# Side-chain swaps in a nanobody against bacterial thiol peroxidase

Target, a bacterial thiol peroxidase: MLAERFGAVTFKGIPHTVLGSVLQVGDQAPDFVLHANDWRKVTLADTAGKVRLISVVPSLDTGICDAQTRRFNQEATSLGEDVVILTVSADLPYAQRRWCGAAGIDRVQTLSDHMDMNFGDAYGTHIRELRLEQRAIFVVDENDRVTYVAYVPEIAQHPDYDAALAAVRAAAGR

Starting nanobody: EVQLVESGGGVVQPGGSLRLSCVASRITVSEYDMAWYRQTPGNQRDWLATIKSDGRLKYADSVKGRFTVSRDNAKNTVYLQMNSLRPEDTALYYCRDFKYDYWGQGTLVTVSS

The two are predicted to dock like this:
Amino acid sequence: MLAERFGAVTFKGIPHTVLGSVLQVGDQAPDFVLHANDWRKVTLADTAGKVRLISVVPSLDTGICDAQTRRFNQEATSLGEDVVILTVSADLPYAQRRWCGAAGIDRVQTLSDHMDMNFGDAYGTHIRELRLEQRAIFVVDENDRVTYVAYVPEIAQHPDYDAALAAVRAAAGR
Amino acid sequence: EVQLVESGGGVVQPGGSLRLSCVASRITVSEYDMAWYRQTPGNQRDWLATIKSDGRLKYADSVKGRFTVSRDNAKNTVYLQMNSLRPEDTALYYCRDFKYDYWGQGTLVTVSS
């Protein structure tokens, strides 16, 4: 039975229900199957050997999600070749591809949870009423352990970018 | 273009040791992060170890303490020393560069009594 957490997130102050259990630092990162812009399936194992910054956004078509994704794209070079940045949303792969082209994004990989929300269910970000992802950040090390977790309690709020980037550097041994 | 050629695989008894080599061309192994993976039929490749350009070493929990990654810059070669081998270490072993994401053809290691 998938957990149902009423009030775990708000949208403009209105409480919504998030499905799935909250991840904790030290947990083994759950698997997922997401779709890249060309519909190729991407799993956690496809990123094996690298530290993963998993940036979860409700939709790339909103201003805060756009800013979050652009910030991590800008920082990508400084994080090193052993770090991969994944942006997860429920947008269709077509929409993500269009957004990437328009934004000039080439360092972050956008991945779609649209098919069945399996990522959101496993990572505890699936907003039931909206069928979107709660804004969140996870850092997962090379041994698939969660080393940083932030769930943003209001959809229209920015995450702590500096804390997330510091966690990535710590996981990569910088 | 970059080529990675693995060698040193073979048949060994449980508890034995092997040293794998990955010779690189058209890329300098000390300038980029280099890694070892292995694959059994029907499964995705498993990450084993990384030697970073700055010399730091990272290991998968499953092989830490048994496997050692190293490099010889003069020979442009990355090594995987495998000790205390077990039957579950039987696999095709690959090296990978993280900059250009090239893979070698693989070298087969069989651990059986």
């Amino acid at each position: 039975m998938l957990a149902e957490r009423f009030g775990a997130v708000t949208f403009k102050g209105i409480p919504h229900t998030v499905l799935g259990s909250v991840l904790q630092v030290g947990d083994q990162a759950p698997d997922f199957v997401l779709h890249a812009n060309d519909w190729r399936k991407v799993t956690l194992a496809d990123t094996a050997g690298k530290v993963r910054l998993i940036s979860v956004v409700p939709s790339l078509d909103t201003g805060i999600c756009d800013a979050q994704t652009r910030r991590f794209n800008q920082e990508a070079t400084s994080l090193g070749e052993d770090v991969v940045i994944l942006t997860v949303s429920a947008d269709l792969p077509y929409a993500q591809r269009r957004w990437c082209g328009a934004a000039g994004i080439d360092r972050v990989q956008t991945l779609s949870d649209h098919m069945d929300m399996n990522f959101g269910d496993a990572y505890g970000t699936h907003i039931r009423e909206l069928r979107l992802e709660q804004r969140a950040i996870f850092v997962v090390d090379e041994n698939d352990r969660v080393t940083y977790v932030a769930y943003v309690p209001e959809i229209a709020q920015h995450p702590d970018y500096d804390a997330a980037l510091a966690a990535v550097r710590a996981a990569a041994g910088r | 273009e970059v080529q990675l050629v693995e060698s040193g695989g073979g048949v060994v008894q449980p508890g034995g040791s092997l040293r794998l080599s990955c010779v690189a061309s058209r890329i300098t192994v000390s300038e980029y992060d280099m890694a070892w993976y292995r694959q059994t039929p029907g499964n995705q490749r498993d990450w084993l170890a990384t030697i970073k350009s700055d010399g730091r070493l990272k290991y998968a929990d499953s092989v830490k303490g048994r496997f050692t990654v190293s490099r010889d810059n003069a020979k442009n070669t990355v090594y995987l020393q495998m000790n205390s081998l077990r039957p579950e270490d039987t696999a095709l072993y690959y090296c990978r560069d993280f900059k250009y994401d090239y893979w070698g053809q693989g070298t087969l290691v069989t651990v059986s009594s």

The site combined target loops (Thr43, Ala48 to Lys50, Glu81, Asp82, Glu142, Asn143, Gly173), helical residues (Ala45, Asp46, Ala170 to Ala172) and Arg145 on a strand. The nanobody met it with its framework and all three CDR loops. Numbering runs sequentially along each chain, not by an antibody scheme. All structures and binding effects here were computed, not measured.

## Step 1: Tyr32 to Asp

Swapping Tyr32 to Asp was predicted to weaken the interaction greatly. This CDR1 tyrosine had only grazed target Glu81, and the variant could not be placed reliably on the target. A new negative charge beside that glutamate probably caused repulsion.

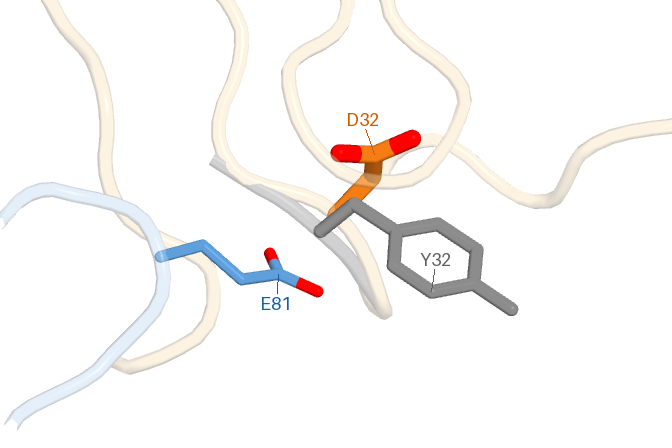
Tyr32 to Asp near target Glu81, overlaid on the earlier pose, with the old side chain gray, the new one orange and target residues blue. Throughout, dashed lines are the polar contacts of just the one model drawn; some don't hold up in repeat predictions, and the text doesn't count them.

## Step 2: Lys58 to Arg

With Lys58 to Arg in place, the binder appeared in the model to outbind the starting design, and it became the current lead. In CDR2, the lysine had formed a salt bridge with target Glu142 and a hydrogen bond to the Ala171 backbone. Arginine kept both, while also bonding to the backbone of target Ala172 and resting against that residue. Its broad guanidinium group likely suited a spot offering several hydrogen-bond acceptors.

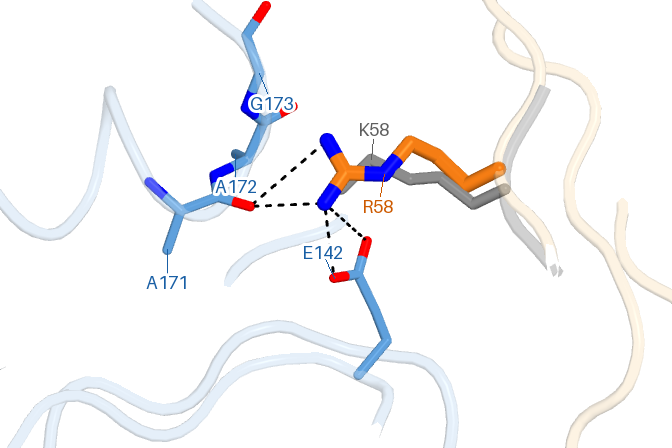
Lys58 to Arg with target Glu142, Ala171, Ala172 and Gly173.

## Step 3: Tyr59 to Phe, Phe98 to Lys

The variant with Tyr59 to Phe and Phe98 to Lys was predicted to be far less able to bind than the current lead. Tyr59 in CDR2 had lightly touched target Asn143, while Phe98 in CDR3 had lain against target Lys50, Glu81 and Asp82. No dependable binding mode emerged. Losing the ring at 98 was a plausible cause, though neither swap was tested alone.

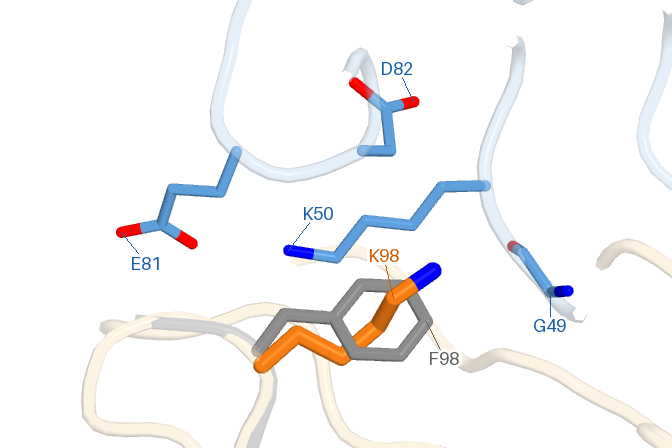
Phe98 to Lys, overlaid on the earlier pose, with target Gly49, Lys50, Glu81 and Asp82.

## Step 4: Tyr32 to Asp, Arg56 to Ile, Tyr59 to Trp

Checked in silico, Tyr32 to Asp with Arg56 to Ile and Tyr59 to Trp looked like a major downgrade, with no trustworthy pose. Arg56 in CDR2 had bonded to the backbone of target Ala172 and Gly173, which an isoleucine side chain cannot do. Asp32 had already been damaging alone, so the effects of Ile56 and the bulkier Trp59 remained unclear.

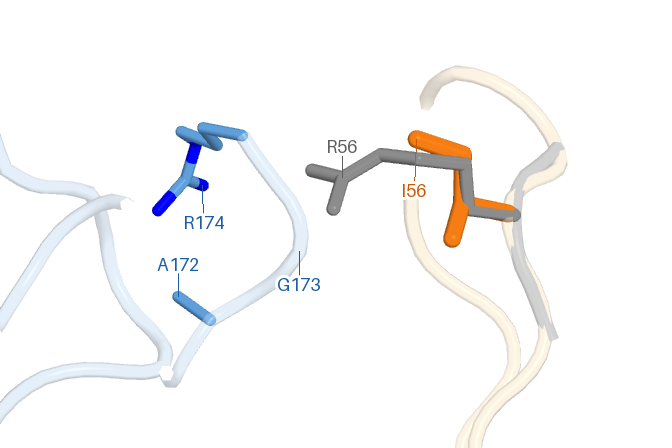
Arg56 to Ile, overlaid on the earlier pose, with target Ala172, Gly173 and Arg174.

## Step 5: Arg56 to Gly, Phe98 to Gln

Arg56 to Gly and Phe98 to Gln together severely hurt computed binding, leaving the binder's placement uncertain. Glycine removed the side chain that had reached the target backbone at Ala172 and Gly173, and glutamine replaced a flat packing surface with a flexible polar group. Either loss could have been responsible.

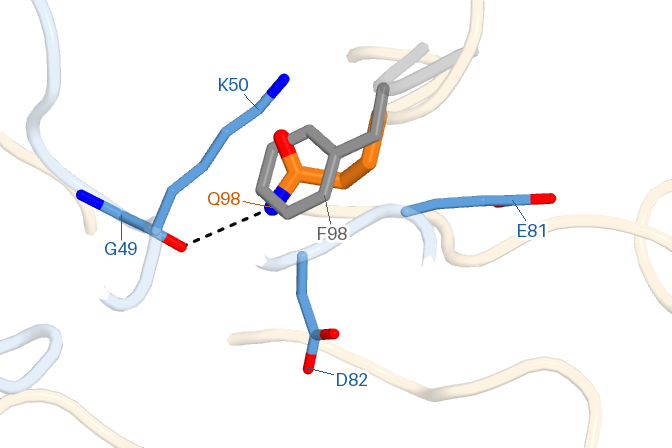
Phe98 to Gln with target Gly49, Lys50, Glu81 and Asp82.

## Step 6: Arg58 to Tyr

Arg58 to Tyr weakened the predicted interaction sharply, and the model found no convincing complex. An uncharged ring could not reproduce the salt bridge to target Glu142 and was probably ill shaped for bonding to the backbone at Ala171 and Ala172.

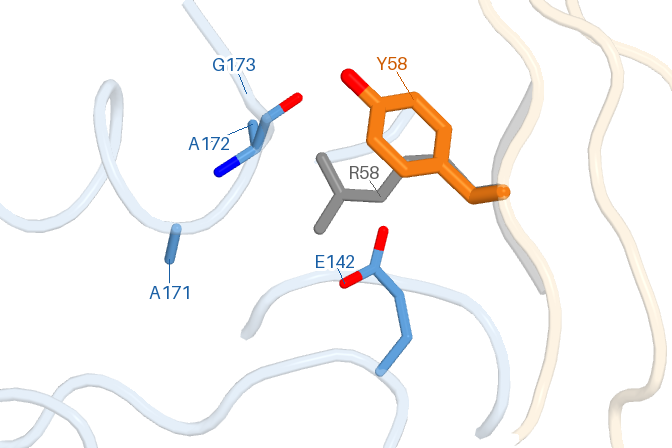
Arg58 to Tyr, overlaid on the earlier pose, with target Glu142, Ala171, Ala172 and Gly173.

## Step 7: Asp33 to Phe, Arg58 to Tyr

With Asp33 to Phe and Arg58 to Tyr, the binder was predicted to fall far short of the current lead, again without a reliable pose. Asp33 in CDR1 had sat near the like charges of target Glu81 and Asp82. Any relief from removing that charge did not offset the loss of Arg58.

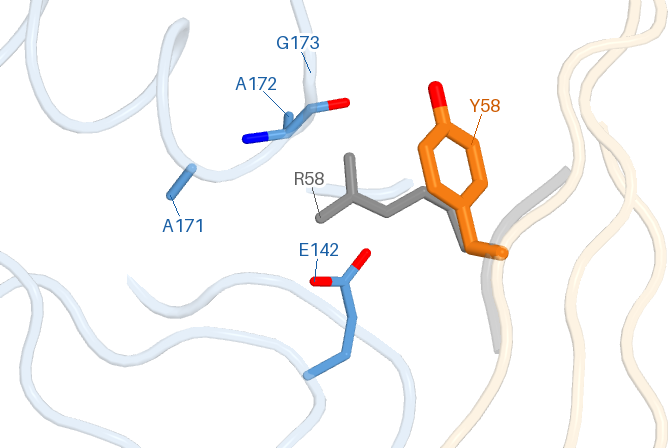
Arg58 to Tyr, overlaid on the earlier pose, beside target Glu142 and Ala171 to Gly173.

## Step 8: Asp33 to His, Arg56 to Tyr, Arg96 to Leu

The variant carrying Asp33 to His, Arg56 to Tyr and Arg96 to Leu was expected to bind much less well. Each old residue had been near a like charge, including Arg56 by target Arg174 and CDR3 Arg96 by target Lys50. Yet the binder shifted to a different pose, with His33 against target Leu132, Tyr56 against target Arg131 and Leu96 against target Phe11. These contacts apparently made a poor substitute for the original interface.

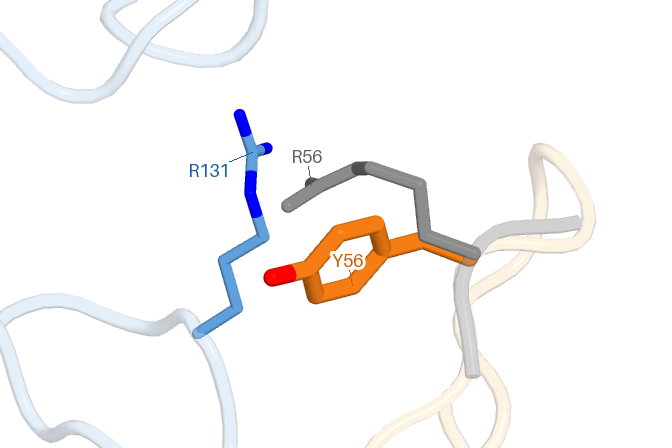
Arg56 to Tyr near target Arg131, with the old binder overlaid on the new pose.

## Step 9: Arg58 to Leu

In silico, Arg58 to Leu looked like a steep downgrade and gave no credible pose. Leucine offered neither a charge for target Glu142 nor side-chain donors for the nearby backbone. As with tyrosine, hydrophobic surface seemed unable to replace those polar contacts.

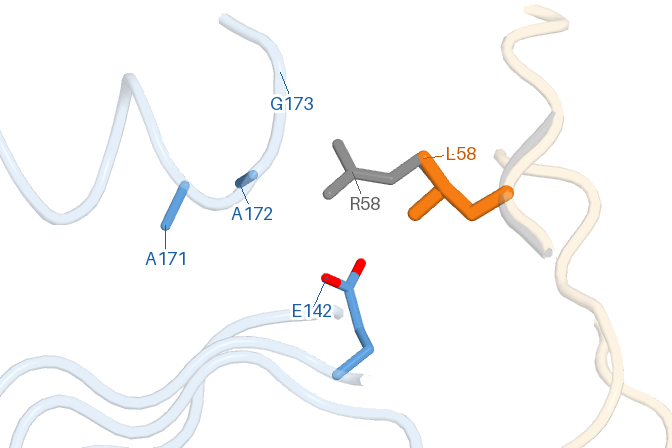
Arg58 to Leu, overlaid on the earlier pose, with target Glu142, Ala171, Ala172 and Gly173.

## Step 10: Tyr59 to His, Arg96 to His, Phe98 to Leu

Tyr59 to His, Arg96 to His and Phe98 to Leu jointly did heavy damage to predicted binding. His59 still skimmed target Asn143, and His96 made no lasting contact. Leu98 formed a backbone hydrogen bond to target Lys50 but lost the ring's packing against Lys50, Glu81 and Asp82. Binder Arg58 also stopped resting on target Ala172. The lost packing probably outweighed any reduced repulsion at 96.

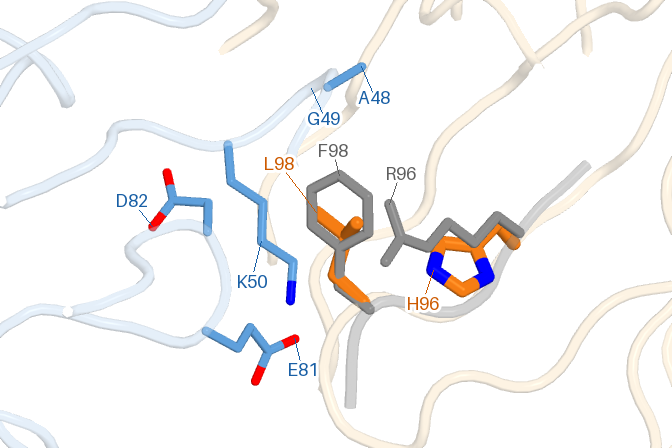
Phe98 to Leu and Arg96 to His with target Ala48 to Lys50, Glu81 and Asp82.

## Step 11: Lys52 to Asn, Arg96 to Val

Lys52 to Asn with Arg96 to Val greatly weakened the modelled interaction, and no well-defined complex remained. Lys52 in CDR2 had made a salt bridge with target Asp82 and bonded to the Ala172 backbone. Shorter, neutral asparagine likely gave up this anchor, although Val96 may have contributed.

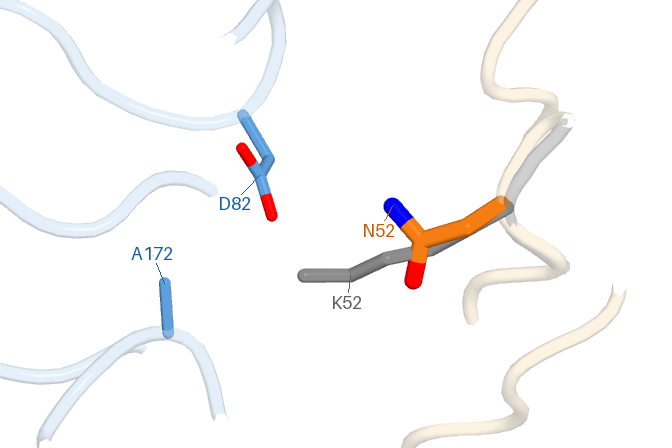
Lys52 to Asn, overlaid on the earlier pose, with target Asp82 and Ala172.

## Step 12: Asp33 to Ser, Ser53 to Lys

With Asp33 to Ser and Ser53 to Lys, the binder was predicted to outbind the current lead and replaced it. Where aspartate had faced like charges, Ser33 nestled against target Glu81 and hydrogen-bonded to it through side chain and backbone. CDR2 position 53, previously without steady contact, now brushed that glutamate. Both swaps plausibly suited the acidic patch, and their shares could not be separated.

Binder Phe98 also gained packing with target Gly49, while binder Gln44, Arg58 and Lys99 lost theirs with target Ala45, Ala172 and Glu81, respectively.

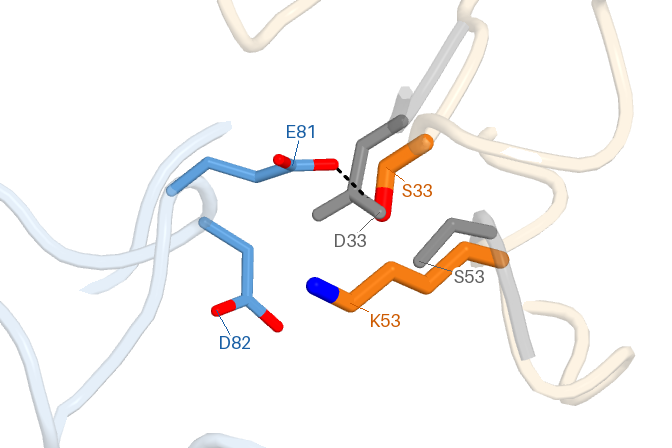
Asp33 to Ser and Ser53 to Lys with target Glu81 and Asp82.

## Step 13: Tyr32 to Thr, Asp54 to Ser, Arg56 to Lys

The variant with Tyr32 to Thr, Asp54 to Ser and Arg56 to Lys was computed to be better able to bind and became the current lead. Thr32 stayed marginal to target Glu81, and CDR2 position 54 remained without steady contact. Lys56 kept only the hydrogen bond to the target Gly173 backbone and no longer crowded the like charge of Arg174.

Binder Lys52 gained a salt bridge to target Glu142 and binder Arg58 again rested on target Ala172, though Phe98 lost a backbone bond to target Lys50. Better charge matching may explain the gain, but no swap was isolated.

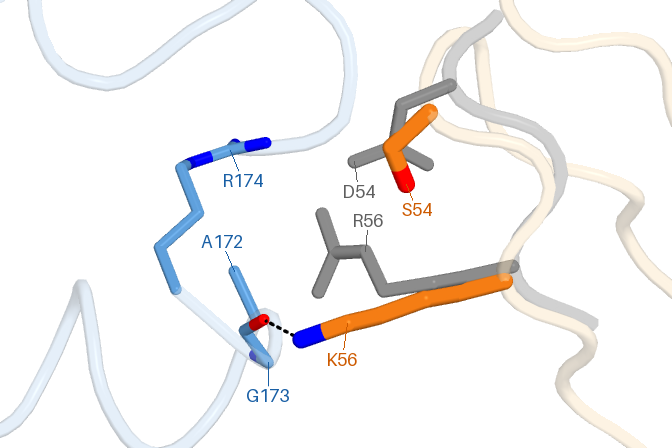
Arg56 to Lys and Asp54 to Ser with target Ala172, Gly173 and Arg174.

## Step 14: Thr32 to Ser, Lys56 to Ile, Phe98 to Val

Checked computationally, Thr32 to Ser with Lys56 to Ile and Phe98 to Val looked like a large downgrade. Ser32 still grazed target Glu81, and Ile56 leaned on target Gly173 without the hydrogen bond. Val98 reached only target Glu81, whereas the ring had also covered Gly49, Lys50 and Asp82. Binder Lys99 regained contact with target Glu81, but Arg58 lost its packing on target Ala172. The losses at 56 and 98 were the likeliest causes.

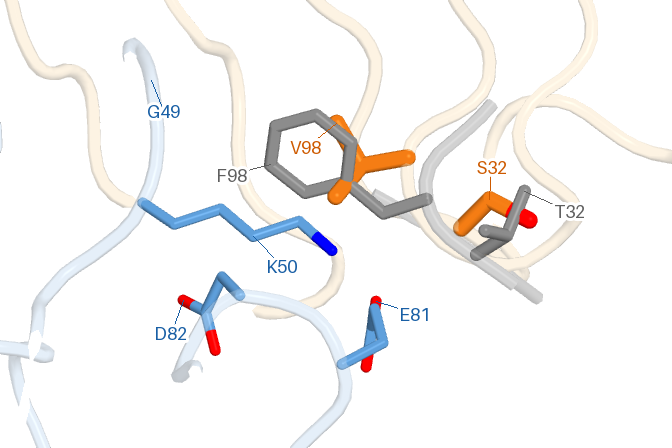
Phe98 to Val and Thr32 to Ser with target Gly49, Lys50, Glu81 and Asp82.

## Step 15: Lys56 to Asp, Arg58 to Asn

Lys56 to Asp and Arg58 to Asn together badly hurt predicted binding, and the binder could not be positioned with confidence. The pair removed the positive groups that had engaged target Glu142 and the backbone at Ala171 and Gly173. Aspartate was probably also a poor partner for backbone carbonyls.

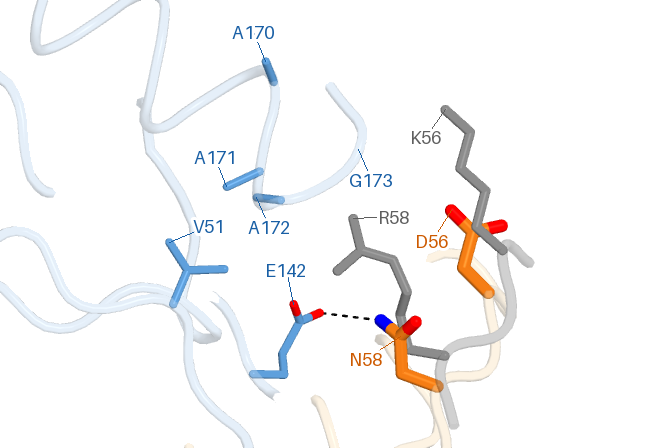
Arg58 to Asn and Lys56 to Asp, overlaid on the earlier pose, with target Glu142 and Ala170 to Gly173.

## What the target wants from a binder

The best design came from step 13 and carried Thr32, Ser33, Lys53, Ser54, Lys56 and Arg58. It had a confidently modelled interface and was predicted to bind far better than the starting nanobody.

Final nanobody: EVQLVESGGGVVQPGGSLRLSCVASRITVSETSMAWYRQTPGNQRDWLATIKKSGKLRYADSVKGRFTVSRDNAKNTVYLQMNSLRPEDTALYYCRDFKYDYWGQGTLVTVSS

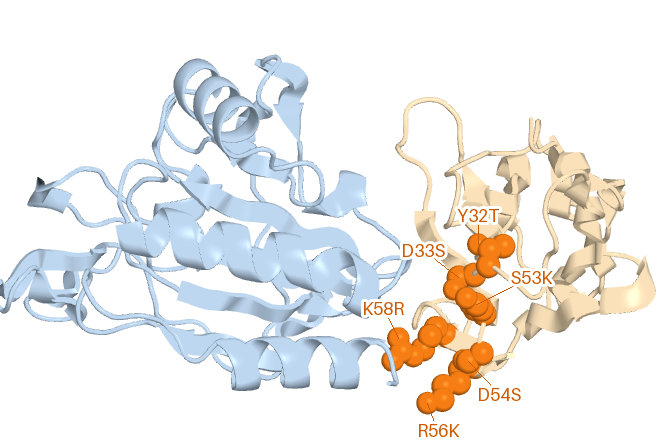
The final complex, with the target pale blue, the binder pale orange and side chains that differ from the start as orange spheres.

The predictions favored long, positive CDR2 side chains facing the target's acids and backbone. Arginine at binder position 58, engaging target Glu142, Ala171 and Ala172, had the clearest support. Lys52 bridged target Asp82 and Glu142, and Lys56 bonded to target Gly173. Near target Glu81, the favored design used small hydroxyl-bearing residues at 32 and 33 and a lysine at 53.

Binder Phe98 covered target Gly49, Lys50, Glu81 and Asp82, and every variant replacing it scored far worse, though always alongside other swaps. Binder Tyr37 and Trp47 lay against the target's Ala48 region, Gln44 bonded to target Asp46, and the backbones of Tyr59 and Asp61 held target Asn143. The framework residues among these were never varied.

The predictions argued against adding negative charge beside target Glu81, placing neutral residues at binder position 58 and, less certainly, removing the positive groups at 52 and 56 or the ring at 98.